# Reading a nanobody interface on a thioesterase

The nanobody covers a mostly helical surface of a YbgC/FadM family acyl-CoA thioesterase from Pseudomonadota, where glutamates border a hydrophobic patch that runs up to a strand.

Target sequence: MAHTTHIKVRGYHLDLYSHVNNARYLEFLEEARWSFFEDKSDLPRFMKSGLALIVVNINIDYRHAATIGDELAIETSVKSLGNRSAVMHQRVVLQGSGKLVAEADVTFVAFDSRQGKAVAIDGELLALLQGLQEDKASMA

Starting nanobody: QLQLVESGGGLVQAGGSLRLSCTASGSVYHMGWFRQGPGKEREFVAYIRWITGRTYYADSVKGRFTISRDNAKNTLYLQMNSLKSEDTAVYYCAAMGSGSDFGTVWGKGTRVTVSS

Predicted structure:
């Protein structure tokens, strides 16, 4: 299953070529991950827990330029789930047409700030991420 | 390194009002207030989704407290009205920032004492 976040492209997103600036896509992806977490978890309990998800790598491909007025749908899923880490897959598509604008693999590590170390993904977080896990057959 | 600085705590009579402030040193996605009363665990008070301004409150403070933000000053506020003795606590600002840090950062807290 994937989580979807919608973003309207505004003038302040654009670069000198009237296209969404490459770095803005990273911000859109981050907003989508936060939106997923906000929508699917008890955010006050998560904030209190001391758990952090630290992004350690982003691999992004830019496929099609988006411009002012475009409506973007950002689809977020879990590509793989390790013991202390996970890879989220995120697709940025044009609303309506479904044309792929950008796509990325985002790797994060679970970290417990109270213990000062990386920790296993378990409990509520594990269940949450498993609910977004991709079907490997659909990746082809 | 997101840092949070609270201010505005103090001594206030029951039924009175107080406004807390918290300034963030960087971009945030969620900011909120928690409190810890004497002998109690830290508990949720209110939070705000920074971009949209959507607010959420604990039942114990709903209707009495108002959370708000000033985007230009990167500052979170908590307006506390109709204060009760059970509101006595250390109030902590908390935030979840942007970038590679997907976790909660805490301020050092500001003490609020409500006297009878």
């Amino acid at each position: 299953m994937a989580h979807t976040t919608h973003i309207k492209v505004r003038g302040y997103h654009l670069d000198l070529y009237s296209h969404v600036n490459n770095a803005r896509y990273l911000e859109f992806l981050e907003e989508a991950r936060w939106s997923f977490f906000e929508d699917k978890s008890d955010l006050p309990r998560f904030m209190k827990s001391g758990l952090a998800l630290i992004v350690v790598n982003i691999n992004i491909d830019y496929r099609h330029a988006a411009t002012i007025g475009d409506e973007l749908a950002i689809e977020t899923s879990v590509k793989s789930l390790g013991n202390r880490s996970a890879v989220m897959h995120q697709r940025v598509v044009l609303q309506g047409s479904g044309k792929l604008v950008a796509e990325a693999d985002v790797t994060f590590v679970a970290f417990d700030s109270r213990q000062g170390k990386a920790v296993a993904i378990d409990g509520e977080l594990l269940a949450l991420l498993q609910g977004l896990q991709e079907d490997k057959a659909s990746m082809a | 390194q997101l840092q949070l600085v609270e201010s505005g705590g103090g001594l206030v009579q029951a039924g009175g009002s107080l406004r807390l402030s918290c300034t963030a040193s960087g971009s945030v996605y969620h900011m909120g207030w928690f409190r810890q009363g004497p002998g109690k665990e830290r508990e949720f008070v209110a939070y705000i989704r920074w971009i949209t301004g959507r607010t959420y409150y604990a039942d114990s403070v709903k209707g009495r407290f108002t959370i708000s933000r000033d985007n230009a000053k990167n500052t979170l506020y908590l307006q506390m009205n109709s204060l009760k003795s059970e509101d006595t606590a250390v109030y902590y600002c908390a935030a979840m920032g942007s970038g590679s840090d997907f976790g909660t950062v805490w301020g050092k807290g500001t003490r609020v004492t409500v006297s009878s």

The target's acidic rim is E30, E31 and E38, its patch includes W34, F37, L43, P44 and M47, and its strand spans L51 to V55. Numbering is sequential along each chain, not an antibody scheme. All structures and binding changes here are computed, and none is confirmed by measurement.

Each trial makes substitutions in the reference, the best nanobody so far, and only improvements are carried forward.

## Trial 1: H30->F

Problem: What does phenylalanine do at this CDR1 position?

Solution: It gives a predicted gain and enters the reference. Both rings rest against target W34, E38 and L43, but the less polar one probably suits the tryptophan and leucine better. Binder Y47 also gains a hydrogen bond to target E38.

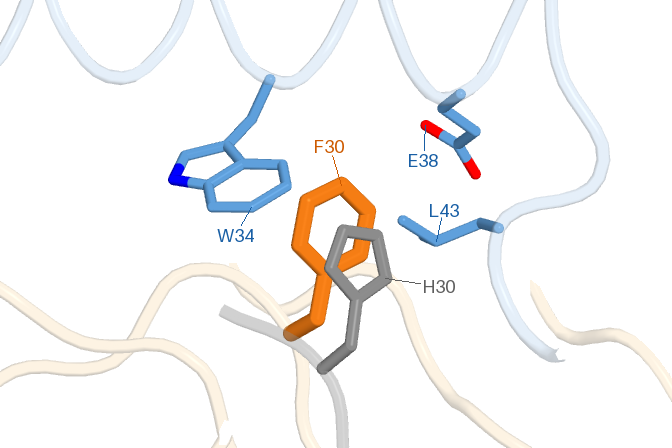
H30->F, with the old side chain gray, the new one orange, and target W34, E38 and L43 blue. Each close-up shows one of several predicted models, with close polar atoms joined by dashes; the text goes by what most predictions agree on, which may be fewer bonds.

## Trial 2: Y47->L

Problem: How does leucine compare with tyrosine at the edge of CDR2?

Solution: Predicted binding is improved, and leucine is kept. It gives up the hydrogen bond to target E38, stays against L43 and trades P44 for M47. Hydrophobic fit seems to outweigh the polar bond here.

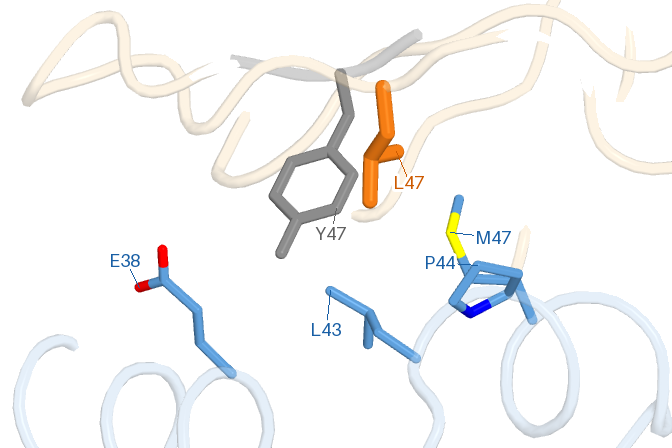
Y47->L beside target E38, L43, P44 and M47.

## Trial 3: F30->R + R49->E + F102->M

Problem: What follows from changing all three CDRs together?

Solution: A large predicted loss follows. The nanobody cannot be placed reliably, so its new contacts are unknown. Plausibly, E49 repels target E31 and E38, the former salt-bridge partners of R49, while R30 brings charge to the patch. No single substitution can be blamed.

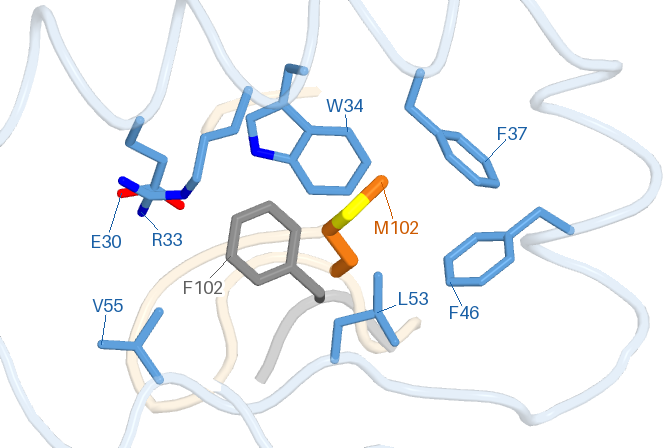
F102->M near target R33, W34, F37 and L53.

## Trial 4: Y56->V + F102->A + G103->A

Problem: What if two aromatics shrink and a CDR3 glycine gains a methyl?

Solution: The variant is a poorer predicted binder. V56 loses the tyrosine's hydrogen bond to target E38, although binder R54 now pairs with that glutamate. Where F102 lies against target R33, W34 and L53, alanine reaches only A52, which A103 merely brushes. Uncovering the patch probably contributes.

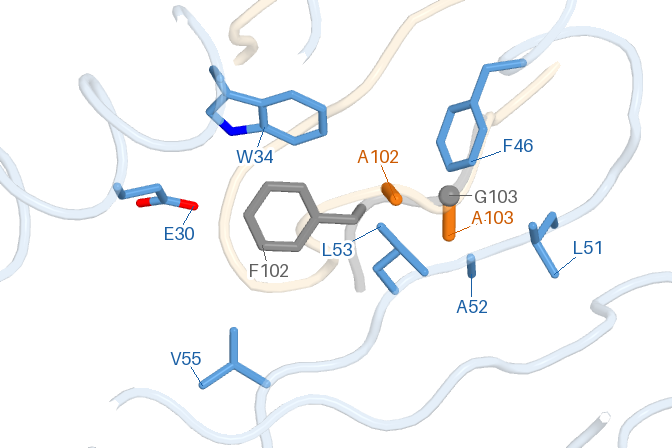
F102->A + G103->A near target W34, A52 and L53.

## Trial 5: D101->L

Problem: Does swapping a CDR3 acid for leucine matter?

Solution: Predicted binding is essentially unchanged, so D101 stays. Either side chain leans on target I54, and extra hydrophobicity apparently adds little.

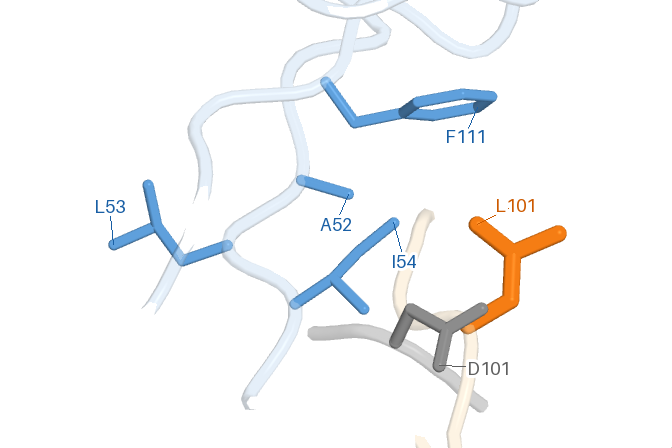
D101->L beside target A52, L53 and I54.

## Trial 6: Y29->R

Problem: How does a positive charge fare here in CDR1?

Solution: It is about level by the score, and Y29 remains. A salt bridge replaces the hydrogen bond to target E30, contact with target W34 persists, and binder F102 reaches target F37. The new charge pair may only offset the lost ring's packing against E30.

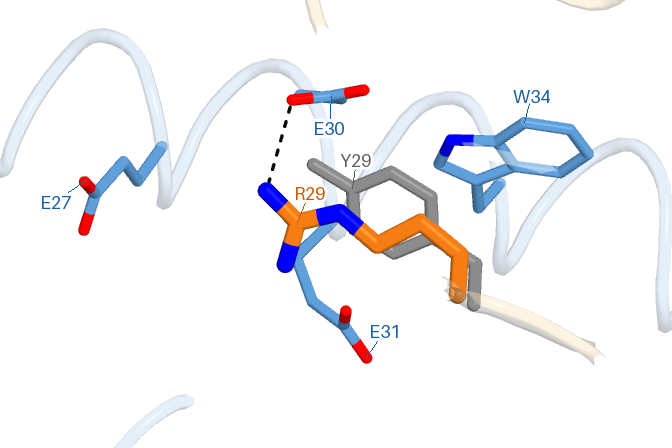
Y29->R beside target E30, E31 and W34.

## Trial 7: F30->R + I51->P + G103->E

Problem: What do two new charges and a CDR2 proline bring?

Solution: Predicted binding is sharply reduced, and no dependable arrangement of the complex emerges. In the reference, I51 and G103 only graze the target, whereas F30 covers target W34 and L43. Losing that ring is one suspect, though proline could also distort its loop.

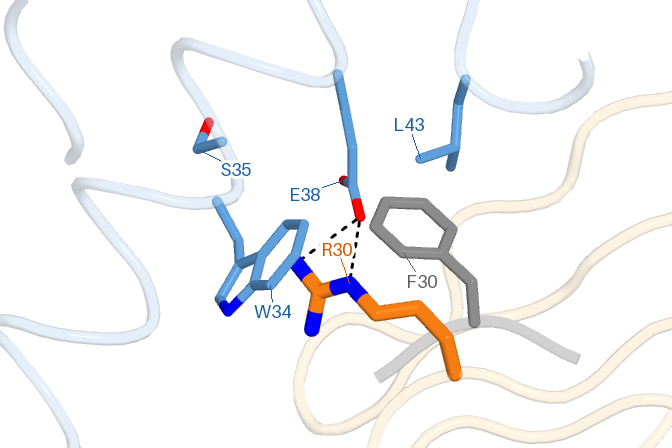
F30->R near target W34, E38 and L43.

## Trial 8: Y29->H + F102->M

Problem: What comes of a smaller ring in CDR1 and a flexible side chain in CDR3?

Solution: The pair is expected to help, and both join the reference. H29 keeps the hydrogen bond to target E30 and adds one to W34. M102 retains target W34 and L53, exchanges R33 for F37, and bonds backbone to backbone with L53. Binder S100 also settles against target V55. Methionine may let the loop sit closer to the strand, but the credit cannot be divided.

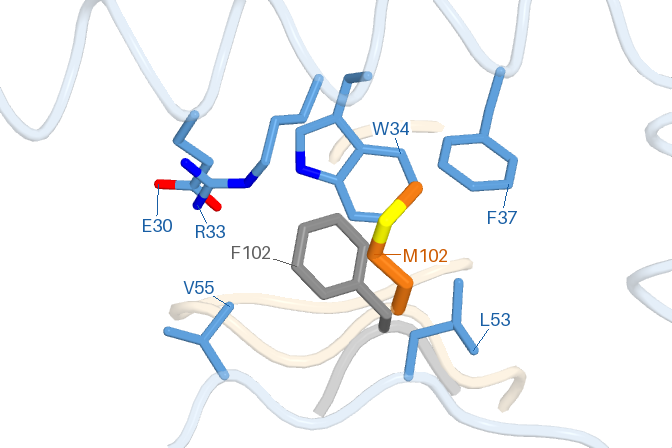
F102->M among target W34, F37, L53 and V55.

## Trial 9: R49->F + R54->P + M96->R

Problem: What happens when CDR2 loses two arginines and CDR3 gains one?

Solution: The design is far inferior by the score, and the nanobody shifts on the target. F49 lies along the helix but cannot form salt bridges with target E31 and E38, and P54 makes no lasting contact. R96 keeps target W34 and bonds to the L51 backbone, but leaves L43, F46 and M47. Both charge pairing and hydrophobic cover appear to suffer.

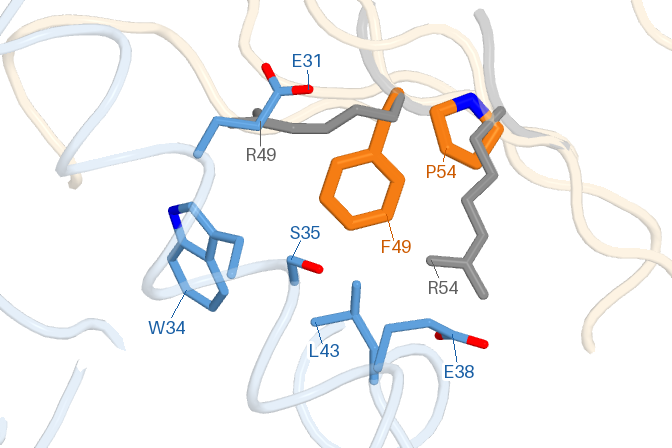
R49->F + R54->P near target E31, W34 and E38, with the old binder laid onto the new pose.

## Trial 10: H29->R

Problem: How does arginine compare with histidine at position 29?

Solution: It is expected to hurt. R29 forms salt bridges with target E30 and E31 but lacks the hydrogen bond to W34, and binder S100 slips off target V55. Opposite charges need not repay the contacts they displace.

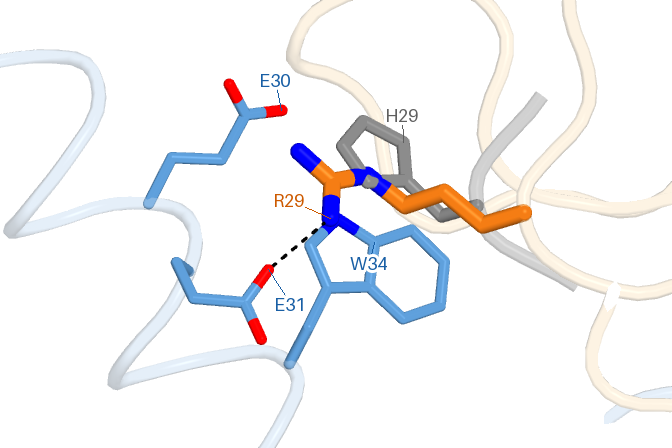
H29->R beside target E30, E31 and W34.

## Trial 11: I51->L

Problem: Does moving a side-chain branch in CDR2 register?

Solution: The prediction hardly moves, and I51 stays. Leucine meets target E31 more fully and binder R54 pairs with target D39, but these contacts may be too peripheral to matter.

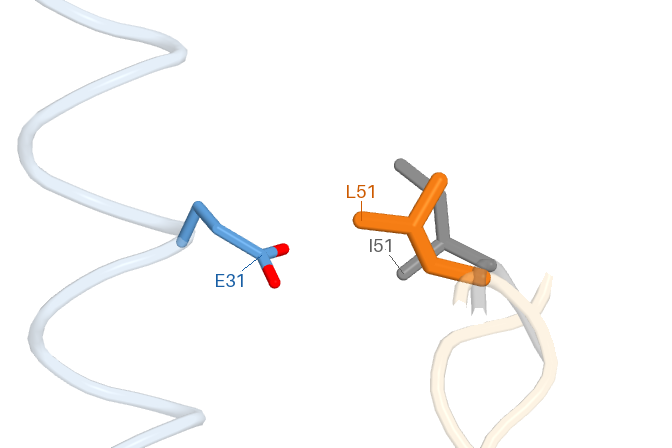
I51->L beside target E31.

## Trial 12: H29->Y + Y56->R + S100->W

Problem: What if tyrosine returns to CDR1, alongside a new arginine and a CDR3 tryptophan?

Solution: Predicted binding is reduced. Y29 lacks the hydrogen bond to target W34, R56 trades target E38 for P44, and W100 finds no stable partner in place of target V55. Binder M102 also loses target W34, F37 and the backbone bond to L53, suggesting that its bulky neighbour unseats CDR3.

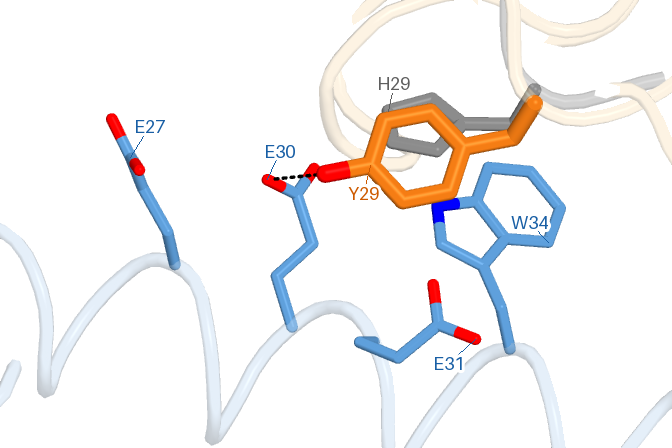
H29->Y beside target E30, E31 and W34.

## Trial 13: H29->Y + F30->N + S100->A

Problem: How does that tyrosine fare when two other side chains get smaller?

Solution: This is a much poorer predicted binder. N30 leaves target W34, E38 and L43 for M47, and Y29 bonds to the target's E27 backbone instead of E30 and W34. A100 only skims target I54 and V55. CDR1 seems to lose its seating without a ring at position 30.

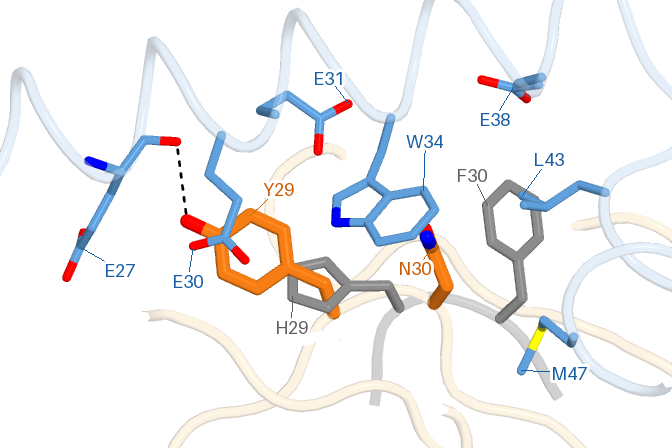
H29->Y + F30->N near target E27, W34, L43 and M47.

## Trial 14: F30->K + T104->I

Problem: What do lysine in CDR1 and isoleucine in CDR3 do together?

Solution: They bring a large predicted loss, with no trustworthy placement to inspect. Lysine probably suits the patch poorly, and isoleucine lacks the hydroxyl with which T104 can bond to the backbone of target M47.

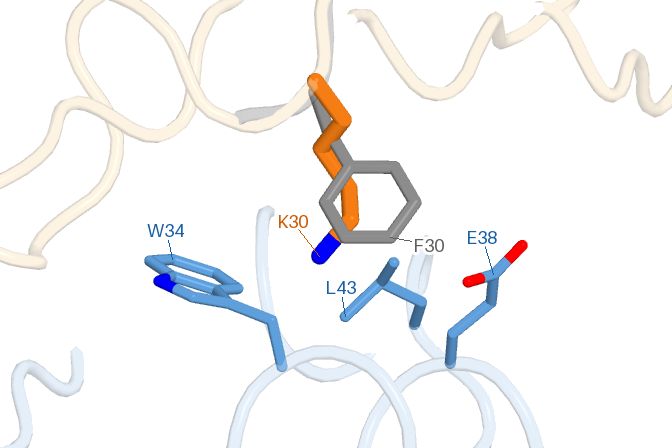
F30->K near target W34, E38 and L43, with the variant laid onto the reference's pose.

## Trial 15: H29->R + F30->H + G97->P

Problem: What results from revisiting two CDR1 residues while adding a CDR3 proline?

Solution: The result is a better predicted binder and the new reference. R29 now forms salt bridges with target E31 and E38, and H30 leaves target W34 while hydrogen-bonding to E38. Binder R49 releases target E31 and bonds to the E38 backbone, and binder E41 pairs with target K48.

Like glycine, P97 scarcely meets target W34, but it may stiffen CDR3. Since single comparisons favor H29 over arginine and F30 over histidine, the gain appears to depend on the proline or on the combination.

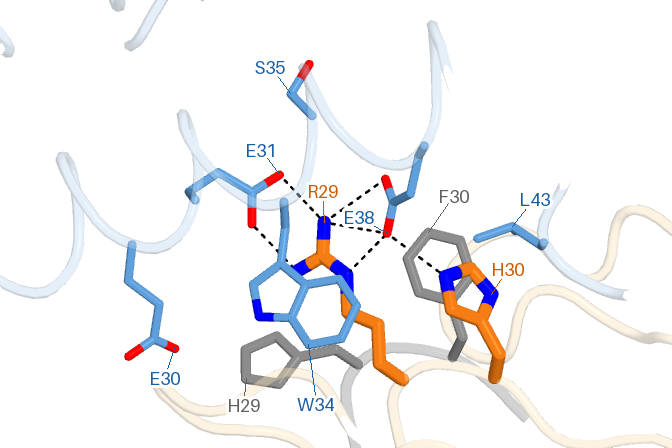
H29->R + F30->H beside target E31, W34, E38 and L43.

## Trial 16: R29->T + P97->Y + D101->R

Problem: What if arginine leaves CDR1 and appears in CDR3, while proline becomes tyrosine?

Solution: This is expected to hurt greatly. T29 keeps target W34 but loses the salt bridges to E31 and E38. R101 keeps target I54 but loses the hydrogen bond to the V55 backbone, and Y97 still only brushes target W34. Lost polar links and a looser loop could both contribute.

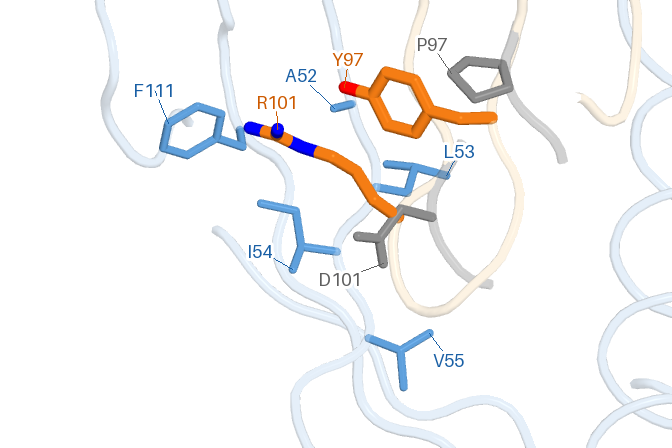
P97->Y + D101->R, with target L53, I54 and V55.

## Trial 17: R29->G + G99->Y + S100->K

Problem: What follows when CDR1 loses a side chain and CDR3 gains bulk?

Solution: Predicted binding is greatly reduced, and the reference stands. G29 lets go of target E31, E38 and W34. Y99 and K100 merely graze the surface, losing backbone hydrogen bonds to target W34 and E30 respectively. Small residues probably let this turn approach closely.

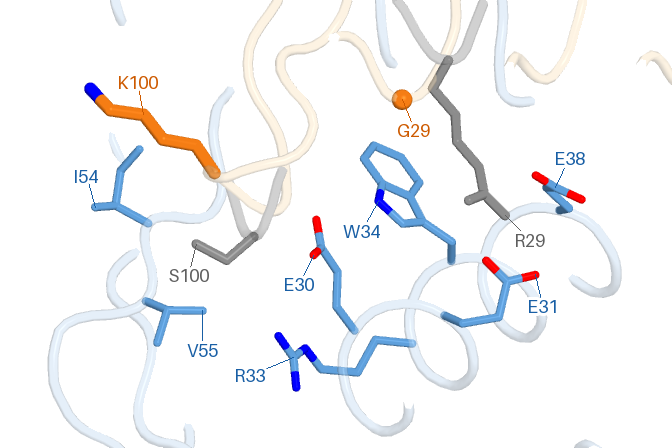
R29->G + S100->K near target E30, E31, W34, E38 and V55.

## What the target wants from a binder

The best design comes from trial 15 and is a far better predicted binder than the start, differing by Y29->R + Y47->L + G97->P + F102->M.

Final nanobody: QLQLVESGGGLVQAGGSLRLSCTASGSVRHMGWFRQGPGKEREFVALIRWITGRTYYADSVKGRFTISRDNAKNTLYLQMNSLKSEDTAVYYCAAMPSGSDMGTVWGKGTRVTVSS

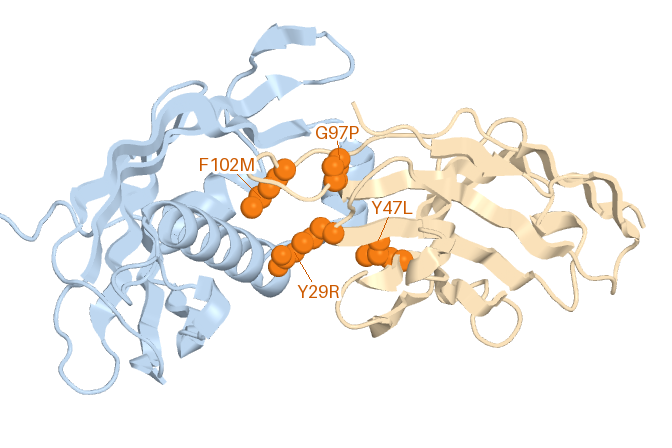
The final complex, with the target pale blue, the binder pale orange and side chains that differ from the start as orange spheres.

The predictions favor hydrophobic side chains over the target's patch: binder L47 against L43, P44 and M47, and binder M96 and M102 around W34 and F37. In CDR3 they favor small G99 and S100, along with a backbone hydrogen bond from M102 to target L53.

At the acidic rim, they favor arginine at binder position 49, a hydrogen-bond donor at 29 and a ring at 30. H29 with F30 ranks well, and R29 with H30 ranks higher in the company of P97.

They disfavor designs with arginine, lysine or asparagine at binder position 30, no arginine at 49, charge at 96, bulk at 99 or 100, or alanine at 102, although each of these warnings rests on combined substitutions.